Student: A phenylalanine on one of the target's strands sits against several binder side chains at once. The target is a Zn-ribbon domain-containing OB-fold protein from Archaeoglobus.

Target sequence: MVTRYEGIPFVARFRWSVGELFDEFLNGLRNAKLIASKCSCGYTVLPPRIRCPKCYAKLSRENLVEISGKGVIEAYTRVFFKLDGNGNEIWLDKPVTLAMVKFEGVNSTLVLPYLDTEISEGTEVEVVWRDERSGSVSDILGVRRVKV

Starting minibinder: GVILAIAVIDRSDDDDDPDSFYFVFYFDGNRRDRDRVRDKIEKFRDSYFDNIEFIEEGENYIKVRLSDEDDEDLLFYFPAFIVRIVSKLERRRQ

Backbone model:
């Protein structure tokens, strides 16, 4: 298996059930797009899911929507070290700030690295994309404060 | 305060085993915060996900393992849950 210690600290490599909706999410990432599921009940979830988290209705490709890469920070914390494959602590040169981001039009949240220094709840952010993308969660480098 | 570390660890040298997530929480001498975090994780596990295991616990740390049982809800909800509770604890103590 490939490298397990790079990319987004909370969005790590997993083995999970791969459905057609998650494949569409990954294809979206390749094209610097965030794809979510929007249920007829109004609930929108990112990444897309085959069941609505609110009402459990079945969701399909017809429920996929692109959402903007803009959002606000609802919570955050700092991570000072990570673990390697043997459980050893690898202390980071600088702490990584992890932000819980609520994207515009999305009812769920996603945890991503925060790439700027100053942070507070309510900070407006946008996704920062890797230049060369492969269709994986690592295509997202994190979020950065929206500058005016 | 709380120091959070997250790693995807290939929990087995054997290719047959699934990946696991580990979370390690260190507490800088505040056992009340440790007890609060432990209690909330336990309630989250008991309410939603059986595949969260307390691996190690000490006076100033907790280590939790999430098994890779093909439950994508756990992969996305638990990190958000953790960031939310840790953020609240950090702000109350600052």
């Amino acid at each position: 298996m490939v490298t397990r210690y790079e990319g987004i600290p909370f969005v790590a490599r997993f083995r999970w059930s791969v459905g057609e909706l998650f494949d569409e999410f990954l294809n979206g990432l390749r094209n610097a797009k965030l794809i979510a599921s929007k249920c007829s009940c109004g609930y929108t979830v990112l990444p897309p899911r085959i069941r609505c988290p609110k009402c459990y209705a079945k969701l399909s490709r017809e429920n996929l929507v692109e959402i903007s890469g803009k959002g606000v920070i609802e919570a955050y914390t700092r991570v000072f070290f990570k673990l390697d494959g043997n459980g050893n602590e690898i202390w980071l040169d600088k702490p990584v700030t992890l932000a819980m981001v609520k994207f515009e039009g999305v009812n769920s949240t996603l945890v991503l690295p925060y790439l700027d220094t100053e942070i507070s709840e309510g900070t407006e952010v946008e996704v920062v994309w890797r230049d060369e993308r492969s269709g994986s969660v690592s295509d997202i480098l994190g979020v950065r404060r929206v500058k005016v | 305060g709380v120091i959070l570390a997250i790693a995807v660890i290939d929990r087995s040298d054997d290719d047959d085993d699934p990946d696991s997530f580990y979370f390690v929480f260190y507490f800088d001498g505040n056992r009340r915060d440790r007890d609060r975090v432990r209690d909330k994780i336990e309630k989250f596990r008991d309410s939603y996900f059986d595949n969260i295991e307390f691996i190690e616990e000490g006076e100033n740390y907790i280590k939790v393992r999430l098994s890779d049982e093909d439950d994508e809800d756990l992969l996305f909800y638990f990190p958000a849950f953790i960031v939310r509770i840790v953020s609240k604890l950090e702000r109350r103590r600052q």

Tutor: That is target F81. The binder's strands meet its neighborhood, while binder helix 2 runs past target R49, M100 and T77. Every structure and binding effect we discuss is predicted rather than measured.

Student: Binder A80, in helix 2, rests on target M100. What's the likely effect of A80→P?

Tutor: Likely a gain in binding, so this mutant becomes the incumbent, the design we build on and compare against. Proline keeps M100 and adds target V111. It often strains helices, but here the extra nonpolar contact may outweigh that.

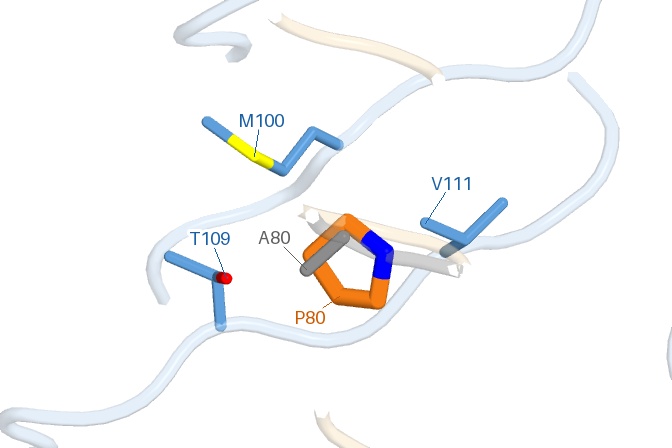
A80→P beside target M100 and V111, with the old side chain gray, the new orange and target residues blue. Dashes in these pictures mark polar contacts in a single prediction; the discussion ignores those that don't recur across predictions.

Student: In that helix, E72 lies against target W16, and S87 hydrogen-bonds to target Y76's backbone. True or false: E72→S with S87→D would favor binding.

Tutor: False; the pair is predicted to disfavor it. Neither new residue holds a contact, and the binder shifts. Aspartate cannot donate a hydrogen bond as serine's hydroxyl does, which may contribute.

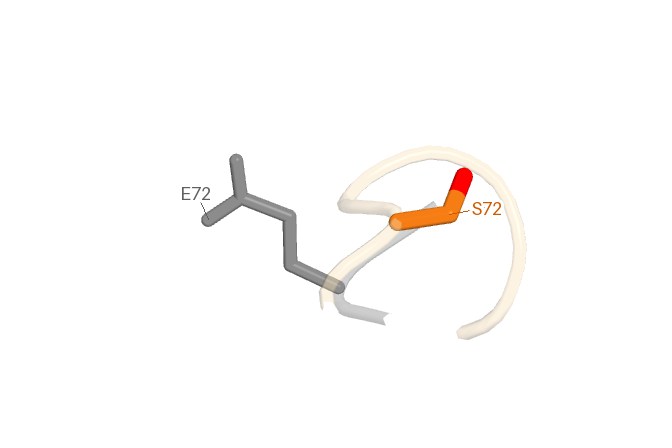
E72→S, with the old binder overlaid on the new pose.

Student: In strand 1, I6 touches target V79, F81 and K82, pairing backbones with F81; A7 has no stable partner. Is I6→D with A7→Q enhancing, neutral or detrimental?

Tutor: Detrimental to predicted affinity. Aspartate keeps only K82, while glutamine grazes target P9 through A12 and L83. A charge probably suits this greasy patch poorly, though either mutation could be responsible.

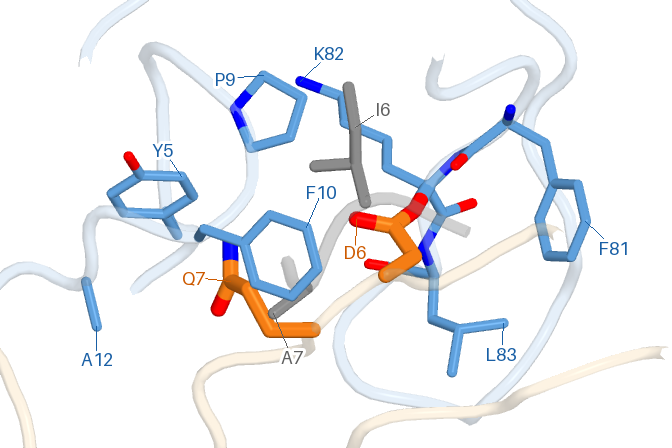
I6→D and A7→Q near target F10, F81, K82 and L83.

Student: In helix 2, R84 leans on target M100 and E90 hydrogen-bonds to target T77. What should R84→W with E90→Q do?

Tutor: Likely weaken binding. Tryptophan still meets M100, but glutamine loses T77 and the binder sits differently. Either the added bulk or the lost bond could be the cause.

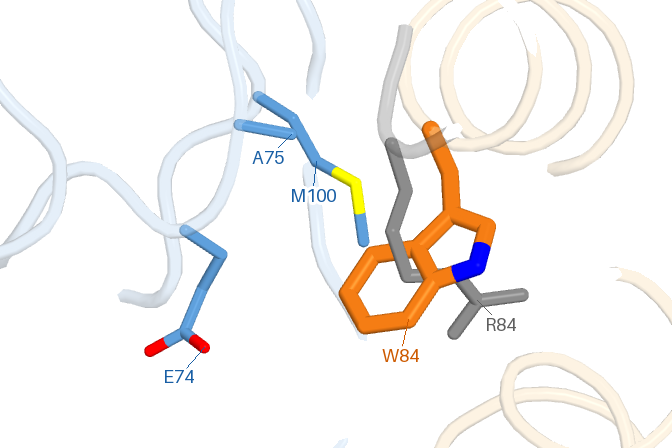
R84→W beside target E74, A75 and M100.

Student: Binder I6 lies along target V79, F81 and K82, loop residue D10 meets target G85, and F21 in strand 2 meets target F14. True or false: I6→F, D10→E and F21→Y would favor binding.

Tutor: False; predicted binding is about unchanged, so the incumbent stays. Phenylalanine contacts target V79 and L98 without the backbone pairing, glutamate reaches target R13, and tyrosine adds a hydrogen bond to target R15's backbone. Gains and losses may cancel.

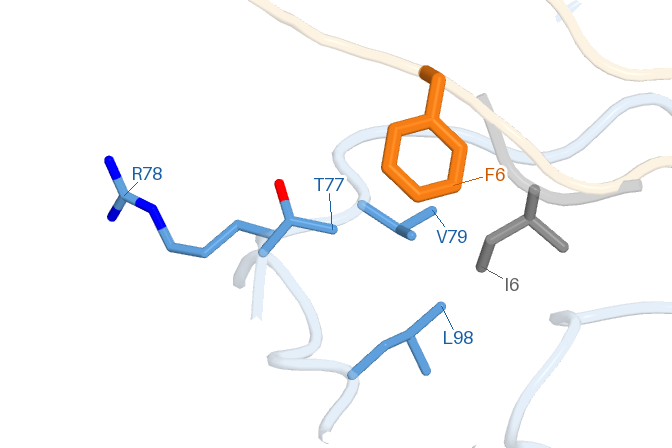
I6→F near target V79 and L98, with the old binder overlaid on the new pose.

Student: Y22 in strand 2 touches target L83, and binder E72 touches target W16. How would you classify Y22→E with E72→M?

Tutor: Neutral, by prediction. Methionine nestles among target F14, W16, V18 and F22, but glutamate only skims L83 and the binder shifts. Better packing by the helix may be offset along the strands.

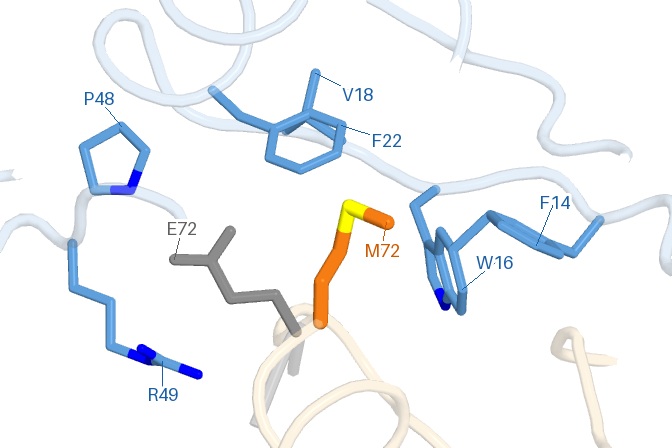
E72→M among target F14, W16, V18 and F22.

Student: L4 in strand 1 contacts target V79, while E72 and V86 in helix 2 contact target W16 and T77, respectively. What's the likely effect of L4→F, E72→P and V86→L?

Tutor: Likely a gain, and all three enter the incumbent. Phenylalanine lies against target F80, proline brushes W16, and leucine keeps T77. Aromatic packing may help, but no single mutation can take the credit.

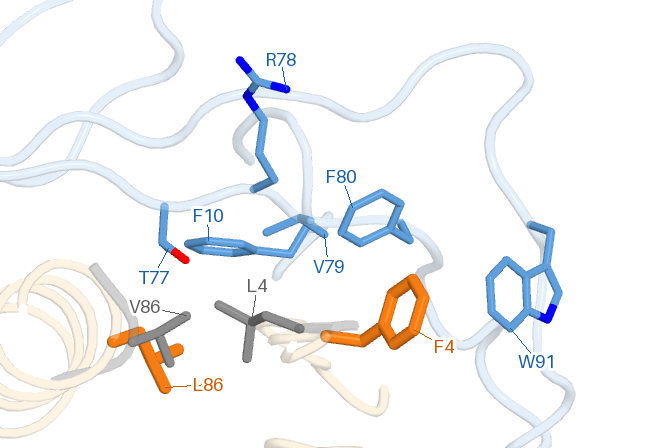
L4→F and V86→L near target T77, V79 and F80.

Student: In the binder's loop, D10 grazes target R13, D84 and G85, while D19 touches target R15 and hydrogen-bonds to its backbone. True or false: D10→E with D19→E would favor binding.

Tutor: False; expect no real change. The glutamates settle on target R13 and F14, respectively, and the bond to R15 goes. Longer acids seem merely to swap partners.

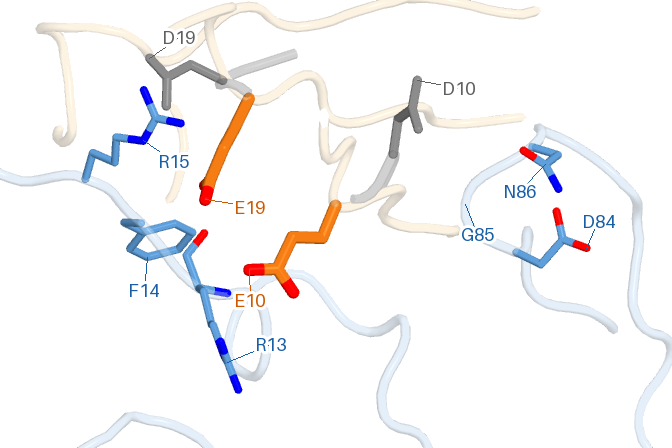
D10→E and D19→E near target R13, F14, R15 and G85.

Student: I3 in strand 1 just reaches target F80, and P79 in helix 2 rests on target V111. How do you classify I3→L with P79→L?

Tutor: Enhancing, by prediction, and both are kept. Binder L3 skims target R78 and F80, L79 stays on V111, and binder R91 gains a salt bridge to target E121. Leucine may suit the helix better here, though its effect isn't isolated.

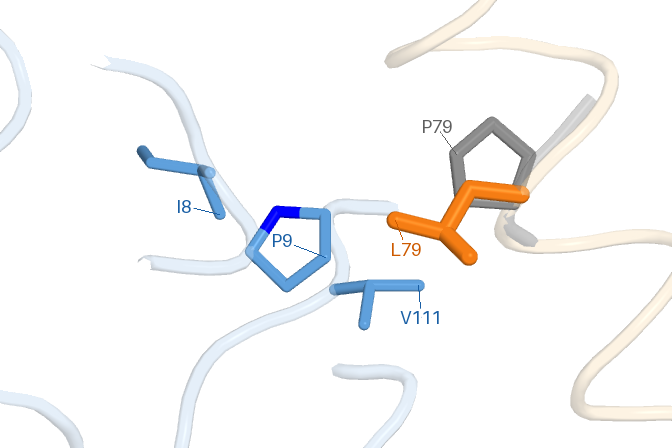
P79→L beside target I8, P9 and V111.

Student: Only light contacts link binder L3 to target F80, A5 in strand 1 to target V79 and F81, and Y77 in helix 2 to target R49 and P53. What should L3→Q, A5→T and Y77→H do?

Tutor: Likely very little to binding. Glutamine still grazes F80, threonine sits against F81, and histidine hydrogen-bonds to R49. These firmer contacts don't explain the tie.

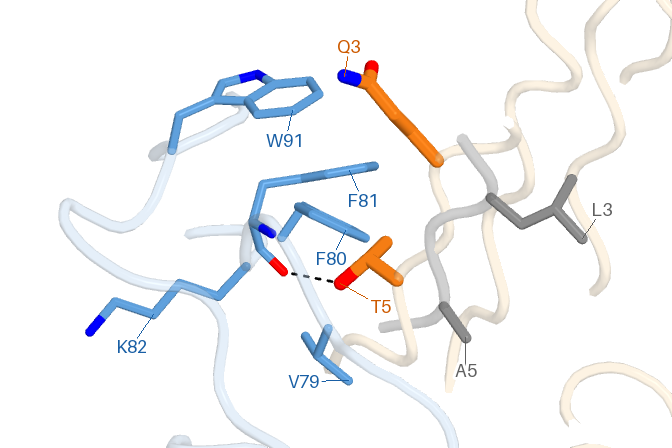
L3→Q and A5→T near target F80, F81 and W91.

Student: In strand 1, A5 brushes target V79 and F81, and A7 brushes target V11 and A12. True or false: A5→G with A7→G would favor binding.

Tutor: True, as modelled, giving a new incumbent. The glycines hardly touch the target, but binder F4 trades packing against target F80 for a backbone hydrogen bond with it and meets V79, while binder L3 reaches target W91. Removing the methyl groups may let the strands align better.

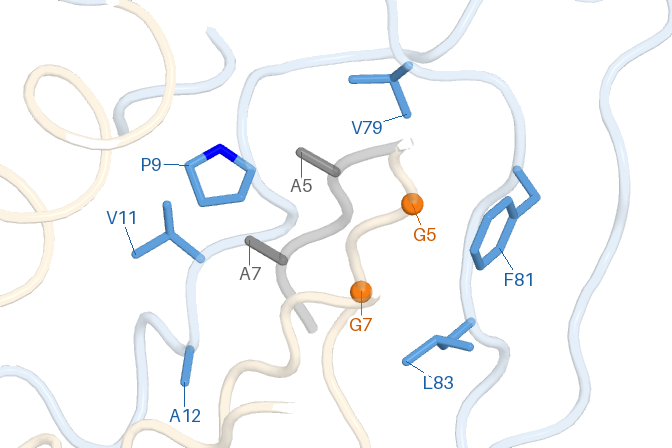
A5→G and A7→G near target V79, F81 and L83.

Student: Binder S67, in a loop, has no lasting target contact. Is S67→N enhancing, neutral or detrimental?

Tutor: Predicted neutral, probably because asparagine finds no partner either. A salt bridge appears elsewhere, between binder D10 and target R4, without evident benefit.

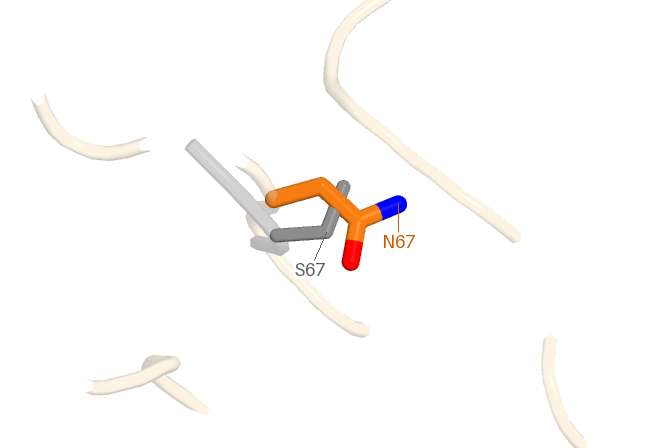
S67→N, with no target residue close enough to draw.

Student: Binder I6 now pairs backbones with target F81 and L83, I9 on the same strand touches target G87, and D33 in helix 1 has no stable partner. What's the likely effect of I6→H, I9→L and D33→A?

Tutor: Likely a loss in binding. Histidine keeps the pairing and meets target F10, leucine moves to target G85, and alanine stays clear. The contacts don't explain the loss, though a polar residue at position 6 is again a suspect.

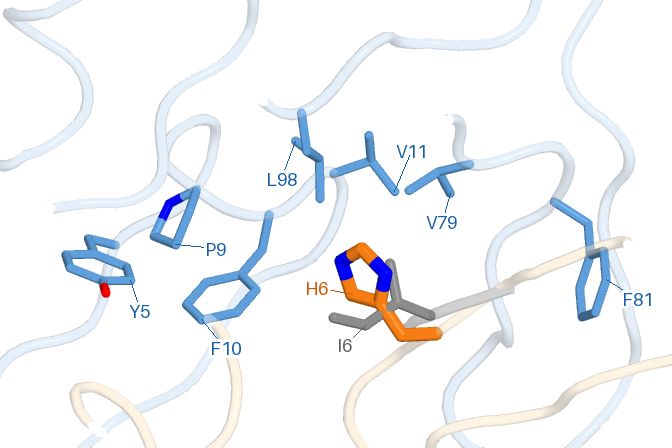
I6→H near target F10, V79 and F81.

Student: Binder F21 now rests on target V11 and A12. True or false: F21→Y alone would favor binding.

Tutor: False; computed binding is essentially unaffected. Tyrosine meets target P9 instead, apparently an even exchange.

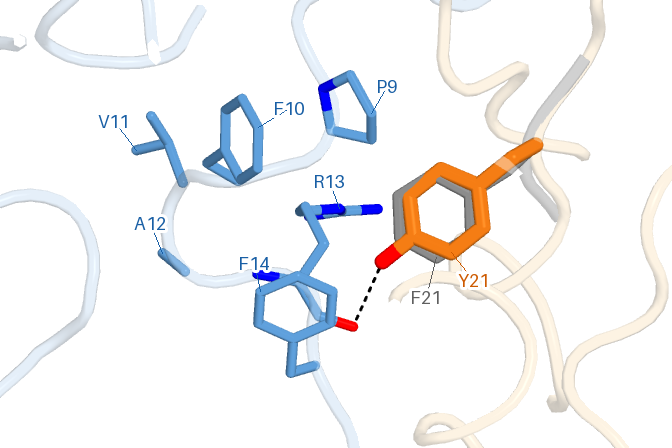
F21→Y near target P9, V11 and A12.

Student: In the binder's loop, D15's backbone hydrogen-bonds to target R15, which D19 only grazes. How would you classify D15→Q with D19→W?

Tutor: Neutral for predicted affinity. Glutamine loses R15 while tryptophan lies against target R4 and F14, perhaps balancing out.

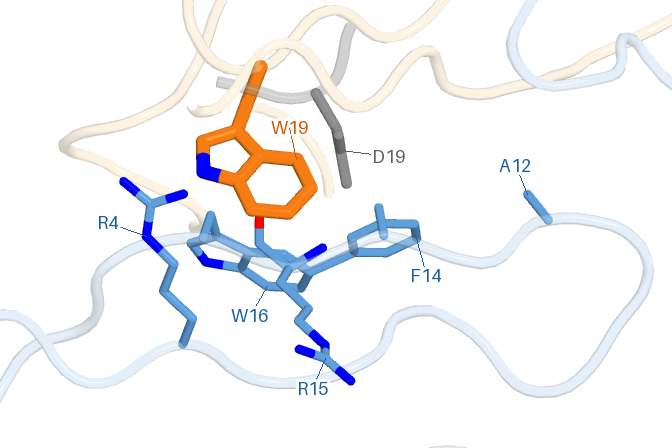
D19→W near target R4, F14 and R15.

Student: Which design comes out best overall?

Tutor: The incumbent carrying I3→L, L4→F, A5→G, A7→G, E72→P, P79→L, A80→P and V86→L. It is predicted to bind far better than the start, with a confidently modelled interface.

Final sequence: GVLFGIGVIDRSDDDDDPDSFYFVFYFDGNRRDRDRVRDKIEKFRDSYFDNIEFIEEGENYIKVRLSDEDDPDLLFYFLPFIVRILSKLERRRQ

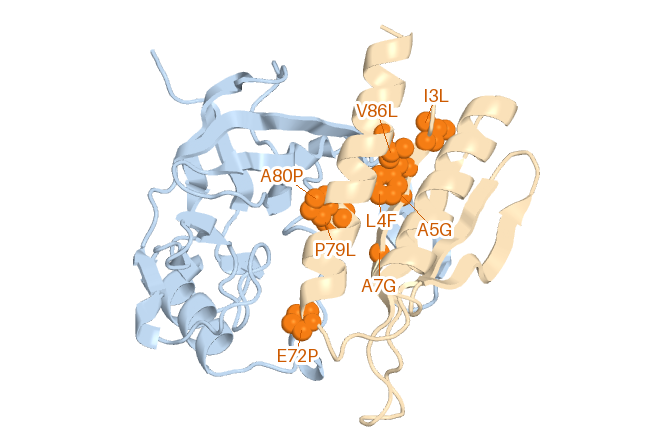
The final complex, with the target pale blue, the binder pale orange and changed side chains as orange spheres.

Student: So what does this target want from a binder?

Tutor: The predictions favor a strand pairing backbones with target F80, F81 and L83, with nonpolar binder residues at 3, 4 and 6 and glycines together at 5 and 7. Alongside, binder V24 and Y26 cover target F81.

On helix 2, they favor nonpolar residues: F76 against target F22, P47 and L110, and L79, P80 and V83 over the target's M100 and V111 patch. Proline at 80 is the only gain shown in isolation. Polar partners flank these: binder D73 and Y77 for target R49, S87 for target Y76's backbone, E90 for target T77, and R91 for target E121.

They argue against polar residues at binder position 6 and against disturbing the hydrogen bonds of S87 and E90, though that evidence comes from combined mutations. New loop contacts bring no clear predicted gain.